Editing a nanobody against a Hymenobacter STAS/SEC14 domain protein

The target was a STAS/SEC14 domain-containing protein from Hymenobacter, and the sequence used may represent one domain of it.

Target sequence: MASSSRLDIQYRPDLDVLTVRWLDALHPSLFQDDYHTILAQARTHNTTRWLIDVRRRPHPTPEMAAWAANVWLPQVVAALVPRRARLAYLISPSREEALRASPSLQNSVKAASNPNRGYDVAIFNNEGEANTWLLAE

Starting nanobody (VHH) sequence: QVQLVESGGGLVQPRGSLRLSCAASGFTFSIYAMSWYRQAPGKEREMVSTITFYDGYTNYSDSVKGRFTISRDNAKNTVYLHMNSLKPEDTAVYYCNAYTPNGWPWGQGTQVTVSS

In silico complex, binder last:
Amino acid sequence: MASSSRLDIQYRPDLDVLTVRWLDALHPSLFQDDYHTILAQARTHNTTRWLIDVRRRPHPTPEMAAWAANVWLPQVVAALVPRRARLAYLISPSREEALRASPSLQNSVKAASNPNRGYDVAIFNNEGEANTWLLAE
Amino acid sequence: QVQLVESGGGLVQPRGSLRLSCAASGFTFSIYAMSWYRQAPGKEREMVSTITFYDGYTNYSDSVKGRFTISRDNAKNTVYLHMNSLKPEDTAVYYCNAYTPNGWPWGQGTQVTVSS
Repeated sequence: MASSSRLDIQYRPDLDVLTVRWLDALHPSLFQDDYHTILAQARTHNTTRWLIDVRRRPHPTPEMAAWAANVWLPQVVAALVPRRARLAYLISPSREEALRASPSLQNSVKAASNPNRGYDVAIFNNEGEANTWLLAE
Repeated sequence: QVQLVESGGGLVQPRGSLRLSCAASGFTFSIYAMSWYRQAPGKEREMVSTITFYDGYTNYSDSVKGRFTISRDNAKNTVYLHMNSLKPEDTAVYYCNAYTPNGWPWGQGTQVTVSS
């Protein structure tokens, strides 16, 4: 299933963008299922431009974040190479402020943006700017 | 510490077949996606095929679709590339790769030469 009351996944054919929005709290037992559903939709539409709206998603536990970074994201790379996935994370103002106040979080974002990982990640607090970045050549 | 060792390359005639193997050690093979890349003289390294671990989803470059098959054996920590209907343009050094969070470790490569 592509969408639920908790997770909205839409492919925007006018933009060639996969838009993923969490609509309420993330339960730990559903975390991996959500991520697998997202990957299946990306494969179905064969798209590398992903808007990932986490403004309503609670922060994942460190264990869930590590799984997404170390296990799930490499699956995205493998499914899409030689194309590079571009992932625009749309974050809340409170998350943005926490990011600005934490050098360790900033370093994690920089490490995730390493071009040698086969994907590009950027963080935005404005959906228009996120879409502009996703659509840039 | 991470090691990827390719083998099975050699000289083969056009329309022939080869099976490449990549033995992996130093990491938890069964939870990472694996790939084959190749590099012909004077060209950039290019993707040939990938395979995920969760559902075994496979991806192929257009140049090898229908001719090459990637597979993995998690019990043996090994990924394979079955190459059929080989052409002279398949001549290259073939590299195995693992998509780990700490980068993309590469093996030393195995030479495949398809005589013209």

The site considered here was mostly helical. It included target His36 and Arg43, a stretch from Asn70 to Ala79 with the loop residues Val81 and Pro82 just beyond it, and Asn116 and Arg117. Numbering runs sequentially along each chain and follows no antibody scheme.

All structures were predicted, and every change in binding was computed from them rather than measured. Each variant was built from, and compared with, the best design so far, called the baseline. The edits lay in the binder's three complementarity-determining regions, CDR1, CDR2 and CDR3.

The first variant combined I31Y in CDR1, D55P in CDR2 and Y99E in CDR3. The starting nanobody could not be placed reliably on the target, so its Ile31, Asp55 and Tyr99 had no assignable partners. Predicted affinity fell. The variant's placement was also uncertain, leaving no contacts to explain the result.

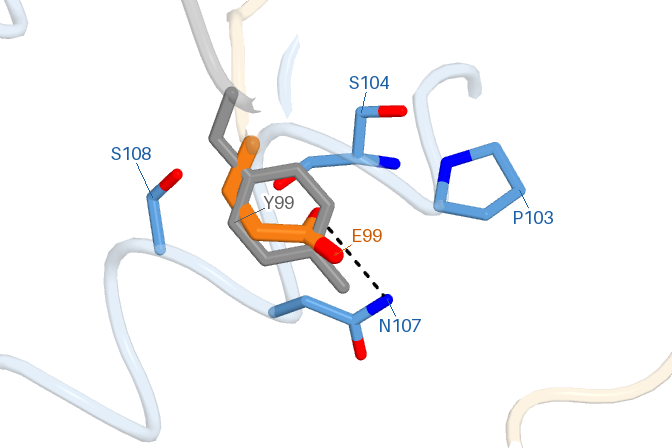
Y99E near target Pro103, Ser104 and Asn107, with the old binder laid onto the new pose, the old side chain in gray, the new one in orange and target residues in blue. Dashes in these pictures mark polar contacts in a single prediction; a bond that most other predictions lack is treated as absent in the text.

The second variant paired Y57Q in CDR2 with P101K in CDR3, replacing an aromatic ring and a rigid proline, neither with known contacts, by flexible polar side chains. The pair was predicted to be deleterious. No dependable binding mode emerged to suggest why.

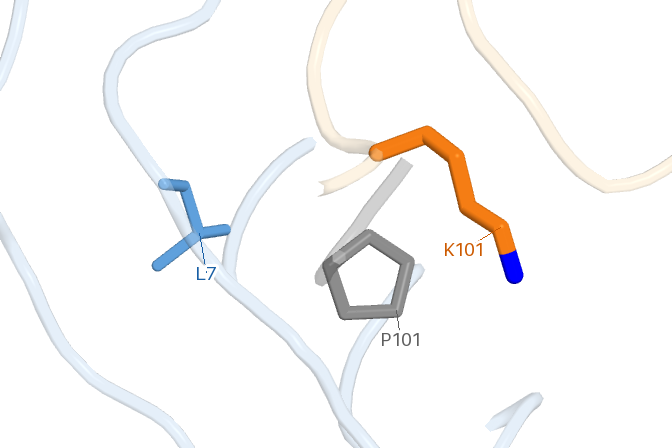
P101K near target Leu7, with the old binder laid onto the new pose.

Next came Y54F and N59L, which removed polar groups from binder Tyr54 and Asn59, two CDR2 residues whose partners were unknown. Predicted affinity decreased. The more hydrophobic CDR2 did not settle anywhere convincingly, and the cause remained open.

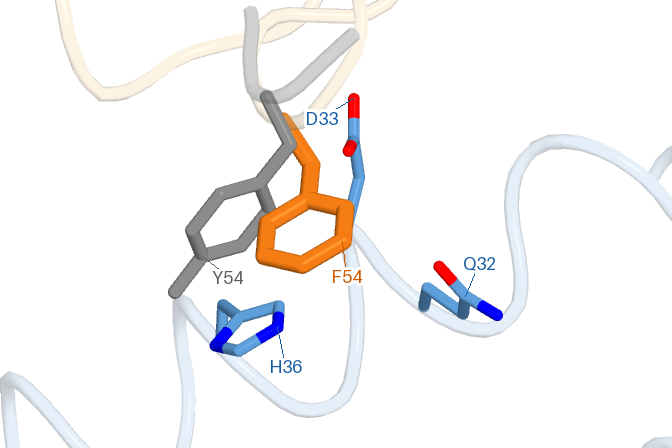
Y54F near target Gln32, Asp33 and His36, with the old binder overlaid on the new pose.

The fourth variant carried A33S in CDR1, N59V in CDR2 and Y99F in CDR3, again at positions without established contacts. These edits lowered predicted affinity. With the complex still ill defined, the added hydroxyl, the branched valine and the deleted hydroxyl could not be judged structurally.

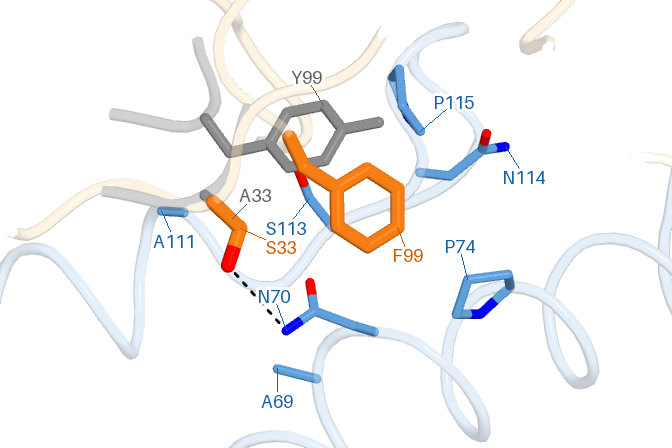
Y99F and A33S near target Asn70, Pro74 and Asn114, with the old binder laid onto the new pose.

In the fifth variant, F53L in CDR2 joined Y99M and W104H in CDR3, exchanging large aromatic residues of unknown role for smaller ones. The result was a fall in predicted affinity, and the modelled complex was too uncertain to account for it.

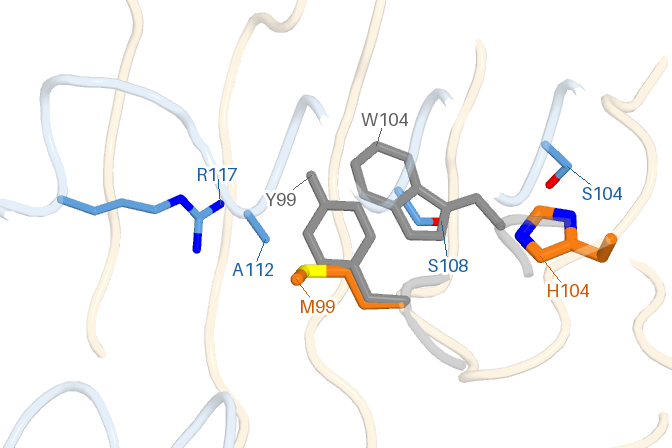
Y99M and W104H near target Ser104, Ser108 and Arg117, with the old binder overlaid on the new pose.

The sixth variant brought together F53G and Y57Q in CDR2 and P101Q in CDR3, where the old residues likewise had no assigned partners. It was predicted to be deleterious. Adding a glycine and removing a proline may have loosened the loops, but there were no trustworthy contacts to consult.

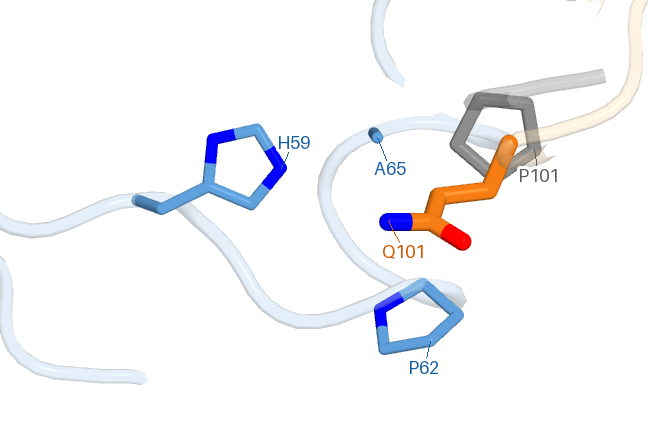
P101Q near target His59, Pro62 and Ala65, with the old binder laid onto the new pose.

The seventh variant changed CDR2 through Y54E, Y57W and N59R, replacing two tyrosines and an asparagine with no defined contacts. Predicted affinity rose sharply, and the nanobody now took up a well-defined position. Binder Glu54 lay against target Val71 and Gln75, binder Trp57 rested on target Arg43 and Ala79, and binder Arg59 hydrogen-bonded to the backbone of target Ala79 and Val81.

Tryptophan's broad ring suits both the flat, charged end of an arginine and the methyl group of an alanine, so it plausibly helped anchor CDR2. The edits arrived together, however, and none could be credited alone. All three were carried forward in the new baseline.

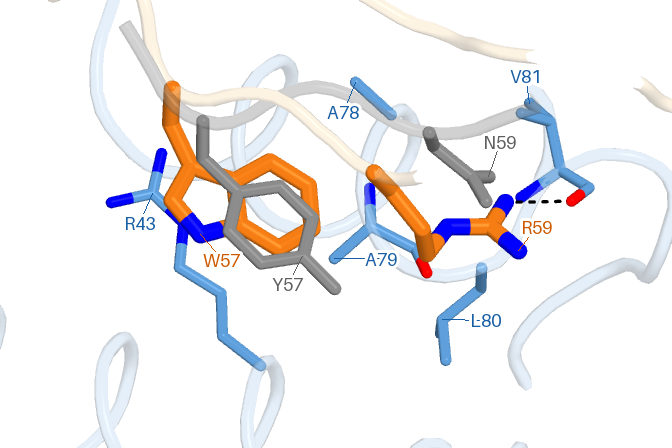
N59R and Y57W with target Arg43, Ala79 and Val81.

The eighth variant combined T50G in CDR2 with Y99N in CDR3. In the baseline, binder Thr50 touched target Val81, while binder Tyr99 lay against target Pro74, Val77 and Arg117 and hydrogen-bonded to that arginine's backbone. Predicted affinity fell steeply, and the binder could no longer be placed with confidence. Both edits shrank side chains that had covered nonpolar target surface, so lost packing was a likely cause.

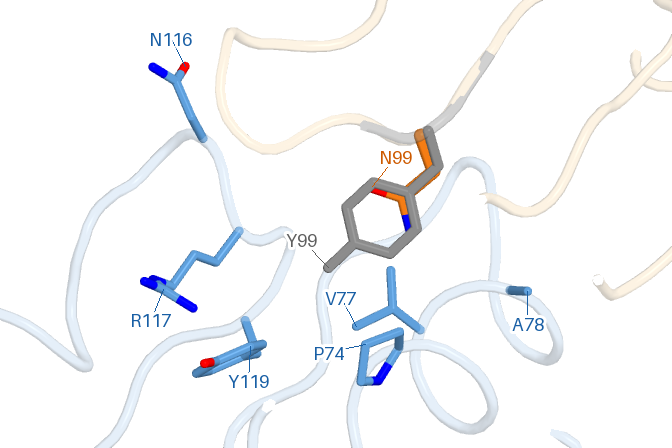
Y99N near target Pro74, Val77 and Arg117, with the variant laid onto the baseline's pose.

E54N and Y99W followed. The first shortened and neutralized the binder glutamate beside target Val71 and Gln75, and the second enlarged the ring beside target Pro74, Val77 and Arg117. Together they were predicted to be strongly deleterious, and no reliable arrangement remained. Tryptophan may have fitted poorly in the tyrosine's space, although losing the glutamate could equally have been responsible.

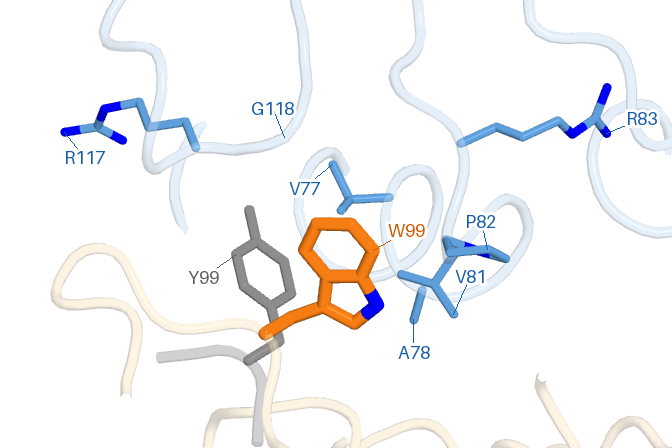
Y99W near target Val77, Val81 and Arg117, with the variant overlaid on the baseline's pose.

The tenth variant contained W57Y, Y99F and T100G. Binder Trp57 had covered target Arg43 and Ala79, binder Tyr99 had bonded to the target Arg117 backbone, and its CDR3 neighbor Thr100 had no consistent partner. There was a large decrease in predicted affinity, and the binding mode became uncertain. A smaller ring at position 57, a missing hydroxyl at 99 and a more flexible backbone at 100 were all possible causes.

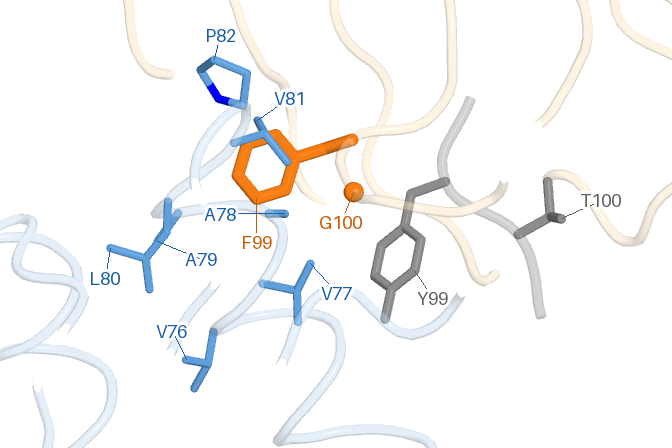
Y99F and T100G near target Val77, Ala78 and Val81, with the variant laid onto the baseline's pose.

The next variant introduced E54W, Y99H and G103R. Binder Glu54 had met target Val71 and Gln75, binder Tyr99 had occupied the patch around target Val77, and Gly103 in CDR3 had made no lasting contact. Predicted affinity fell far below the baseline's. New contacts could not be assigned, but added bulk at positions 54 and 103, or a smaller, more polar ring at 99, might have disturbed the fit.

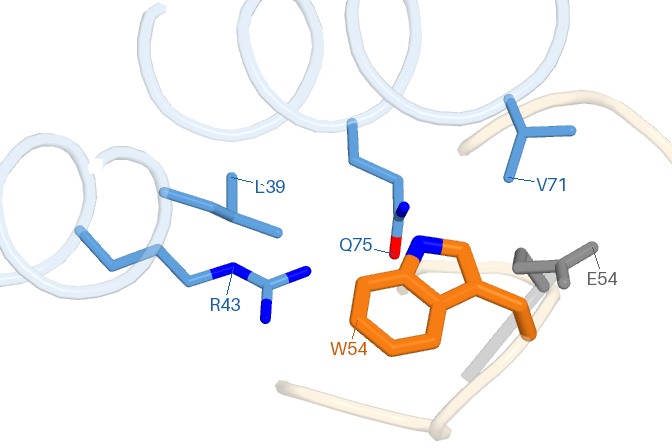
E54W near target Leu39, Arg43, Val71 and Gln75, with the variant overlaid on the baseline's pose.

The twelfth variant paired S35G in CDR1 with Y99R. Binder Ser35 had only grazed target Val81, whereas binder Tyr99 had engaged target Pro74, Val77 and Arg117. Predicted affinity decreased greatly, and the complex lost its clear orientation. A positive charge would probably be unwelcome on nonpolar surface beside a target arginine, though the glycine may also have destabilized the nanobody locally.

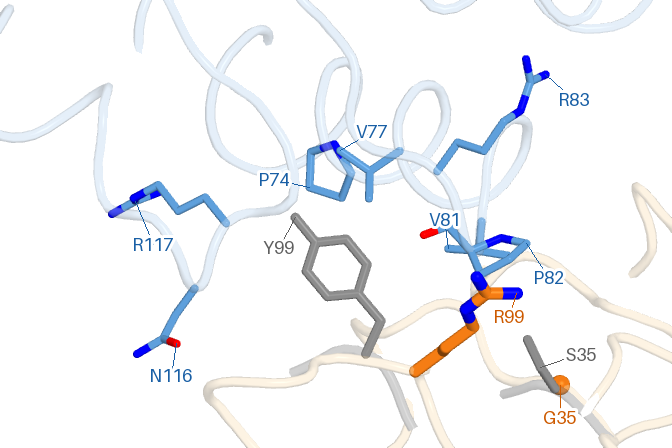
Y99R and S35G near target Pro74, Val77, Val81 and Arg117, with the variant laid onto the baseline's pose.

The thirteenth variant combined Y32K in CDR1 with R59N, which restored the original CDR2 asparagine. Binder Tyr32 had leaned on target Pro74, and binder Arg59 had bonded to the backbone of target Ala79 and Val81. Predicted affinity increased, and both edits entered the baseline.

Binder Lys32 kept the contact with target Pro74 and added a hydrogen bond to the backbone of target Asn70, while binder Asn59 merely brushed target Ala79. Lysine can pack with its carbon chain while its amino group reaches a carbonyl, which may have helped here. The hydrogen bonds from binder Arg59 appeared dispensable in this setting, a reminder that an edit accompanying a large gain need not be essential.

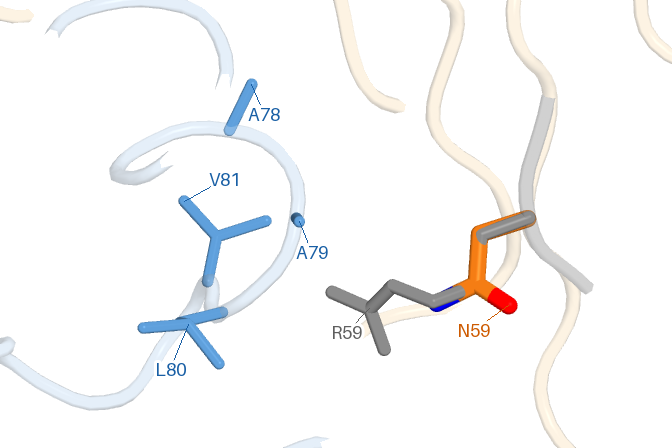
R59N with target Ala78, Ala79, Leu80 and Val81.

The fourteenth variant carried T52L in CDR2 with P101A and W104Y in CDR3. Binder Thr52 had made only glancing contact with target Arg43 and Ala78, and binder Pro101 had no regular partner. Binder Trp104 had rested on target Val77 and Val81 and bonded to the target Asn116 backbone. The combination was predicted to be beneficial and became the baseline.

Binder Leu52 now fitted against target Gln75, Ala78 and Ala79, and binder Ala101 touched target Asn70. Binder Tyr104 lay against target Val77 and Arg117, hydrogen-bonding to the latter's backbone. Leucine plausibly filled space over the small alanines, but the whole interface shifted, so no single edit explained the gain. Binder Glu54 left target Val71 and bonded to target His36, while binder Lys32 traded its bond to target Asn70 for contact with target Val71. Binder Thr50 reached target Ala78, and binder Tyr37 lost touch with target Pro82.

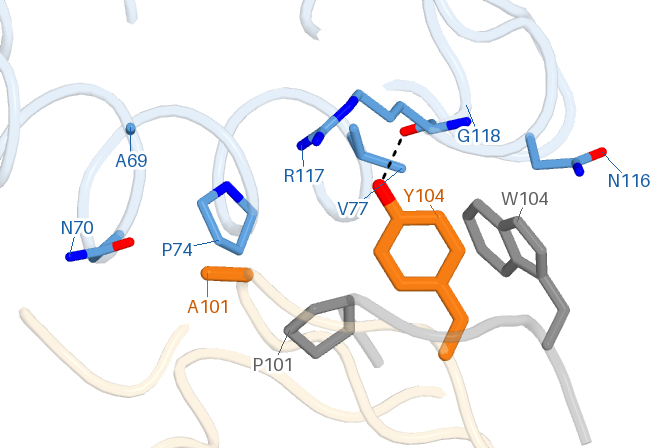
W104Y and P101A with target Asn70, Val77, Asn116 and Arg117.

The fifteenth variant introduced A33F in CDR1 with L52W and W57L in CDR2. Binder Ala33 had just reached target Ala78, binder Leu52 had covered target Gln75, Ala78 and Ala79, and binder Trp57 had lain on target Arg43 and Ala79. Predicted affinity fell sharply, and no dependable placement survived. Large rings at positions 33 and 52 may have crowded the target helix, while leucine at 57 offered no aromatic face to the target arginine.

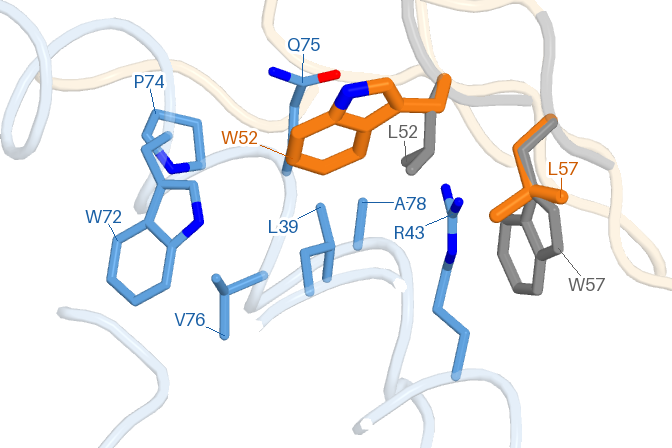
L52W and W57L near target Arg43, Gln75 and Ala78, with the variant laid onto the baseline's pose.

The best design overall was the fourteenth variant, with a confidently modelled interface and a predicted affinity far above the starting nanobody's. It retained Y32K, T52L, Y54E, Y57W, P101A and W104Y, with position 59 back at asparagine.

Final sequence: QVQLVESGGGLVQPRGSLRLSCAASGFTFSIKAMSWYRQAPGKEREMVSTILFEDGWTNYSDSVKGRFTISRDNAKNTVYLHMNSLKPEDTAVYYCNAYTANGYPWGQGTQVTVSS

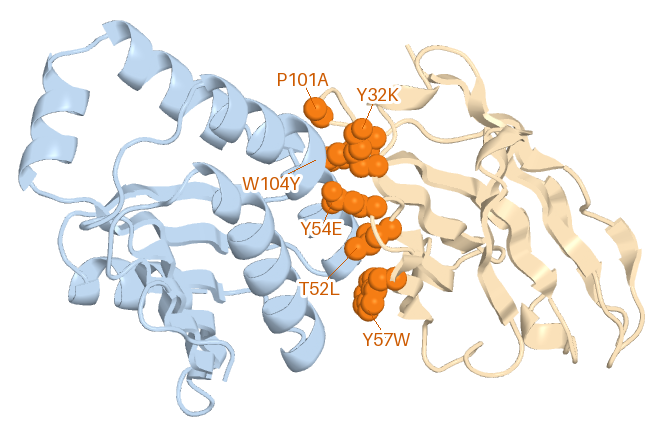
The whole final complex, with the target in pale blue, the binder in pale orange and side chains that differ from the start as orange spheres.

Taken together, the predictions favored a binder that covered the largely nonpolar target surface from Pro74 to Val81 and made polar contacts around it. In CDR3, they favored tyrosine at 99, which finally lay against target Pro74, Val77, Ala78 and Val81. Alongside it went a small alanine at 101 by target Asn70 and a tyrosine at 104 able both to pack and to bond to the target Arg117 backbone. In CDR1, the favored design had lysine at 32, reaching over target Val71 and Pro74.

In CDR2, the predictions favored threonine at 50 and a medium-sized hydrophobic leucine at 52 over target Ala78. Glutamate at 54 hydrogen-bonded to target His36 and Gln75, while target Arg43 was met by a salt bridge from binder Asp55 and the broad ring of binder Trp57. Position 59 did not appear to need arginine.

The predictions disfavored bulky rings at binder positions 33 and 52 combined with loss of Trp57, as well as every variant that introduced glycine or replaced binder Tyr99, even with another aromatic residue. Because each of those edits came with others, they are best treated as cautions drawn from combinations.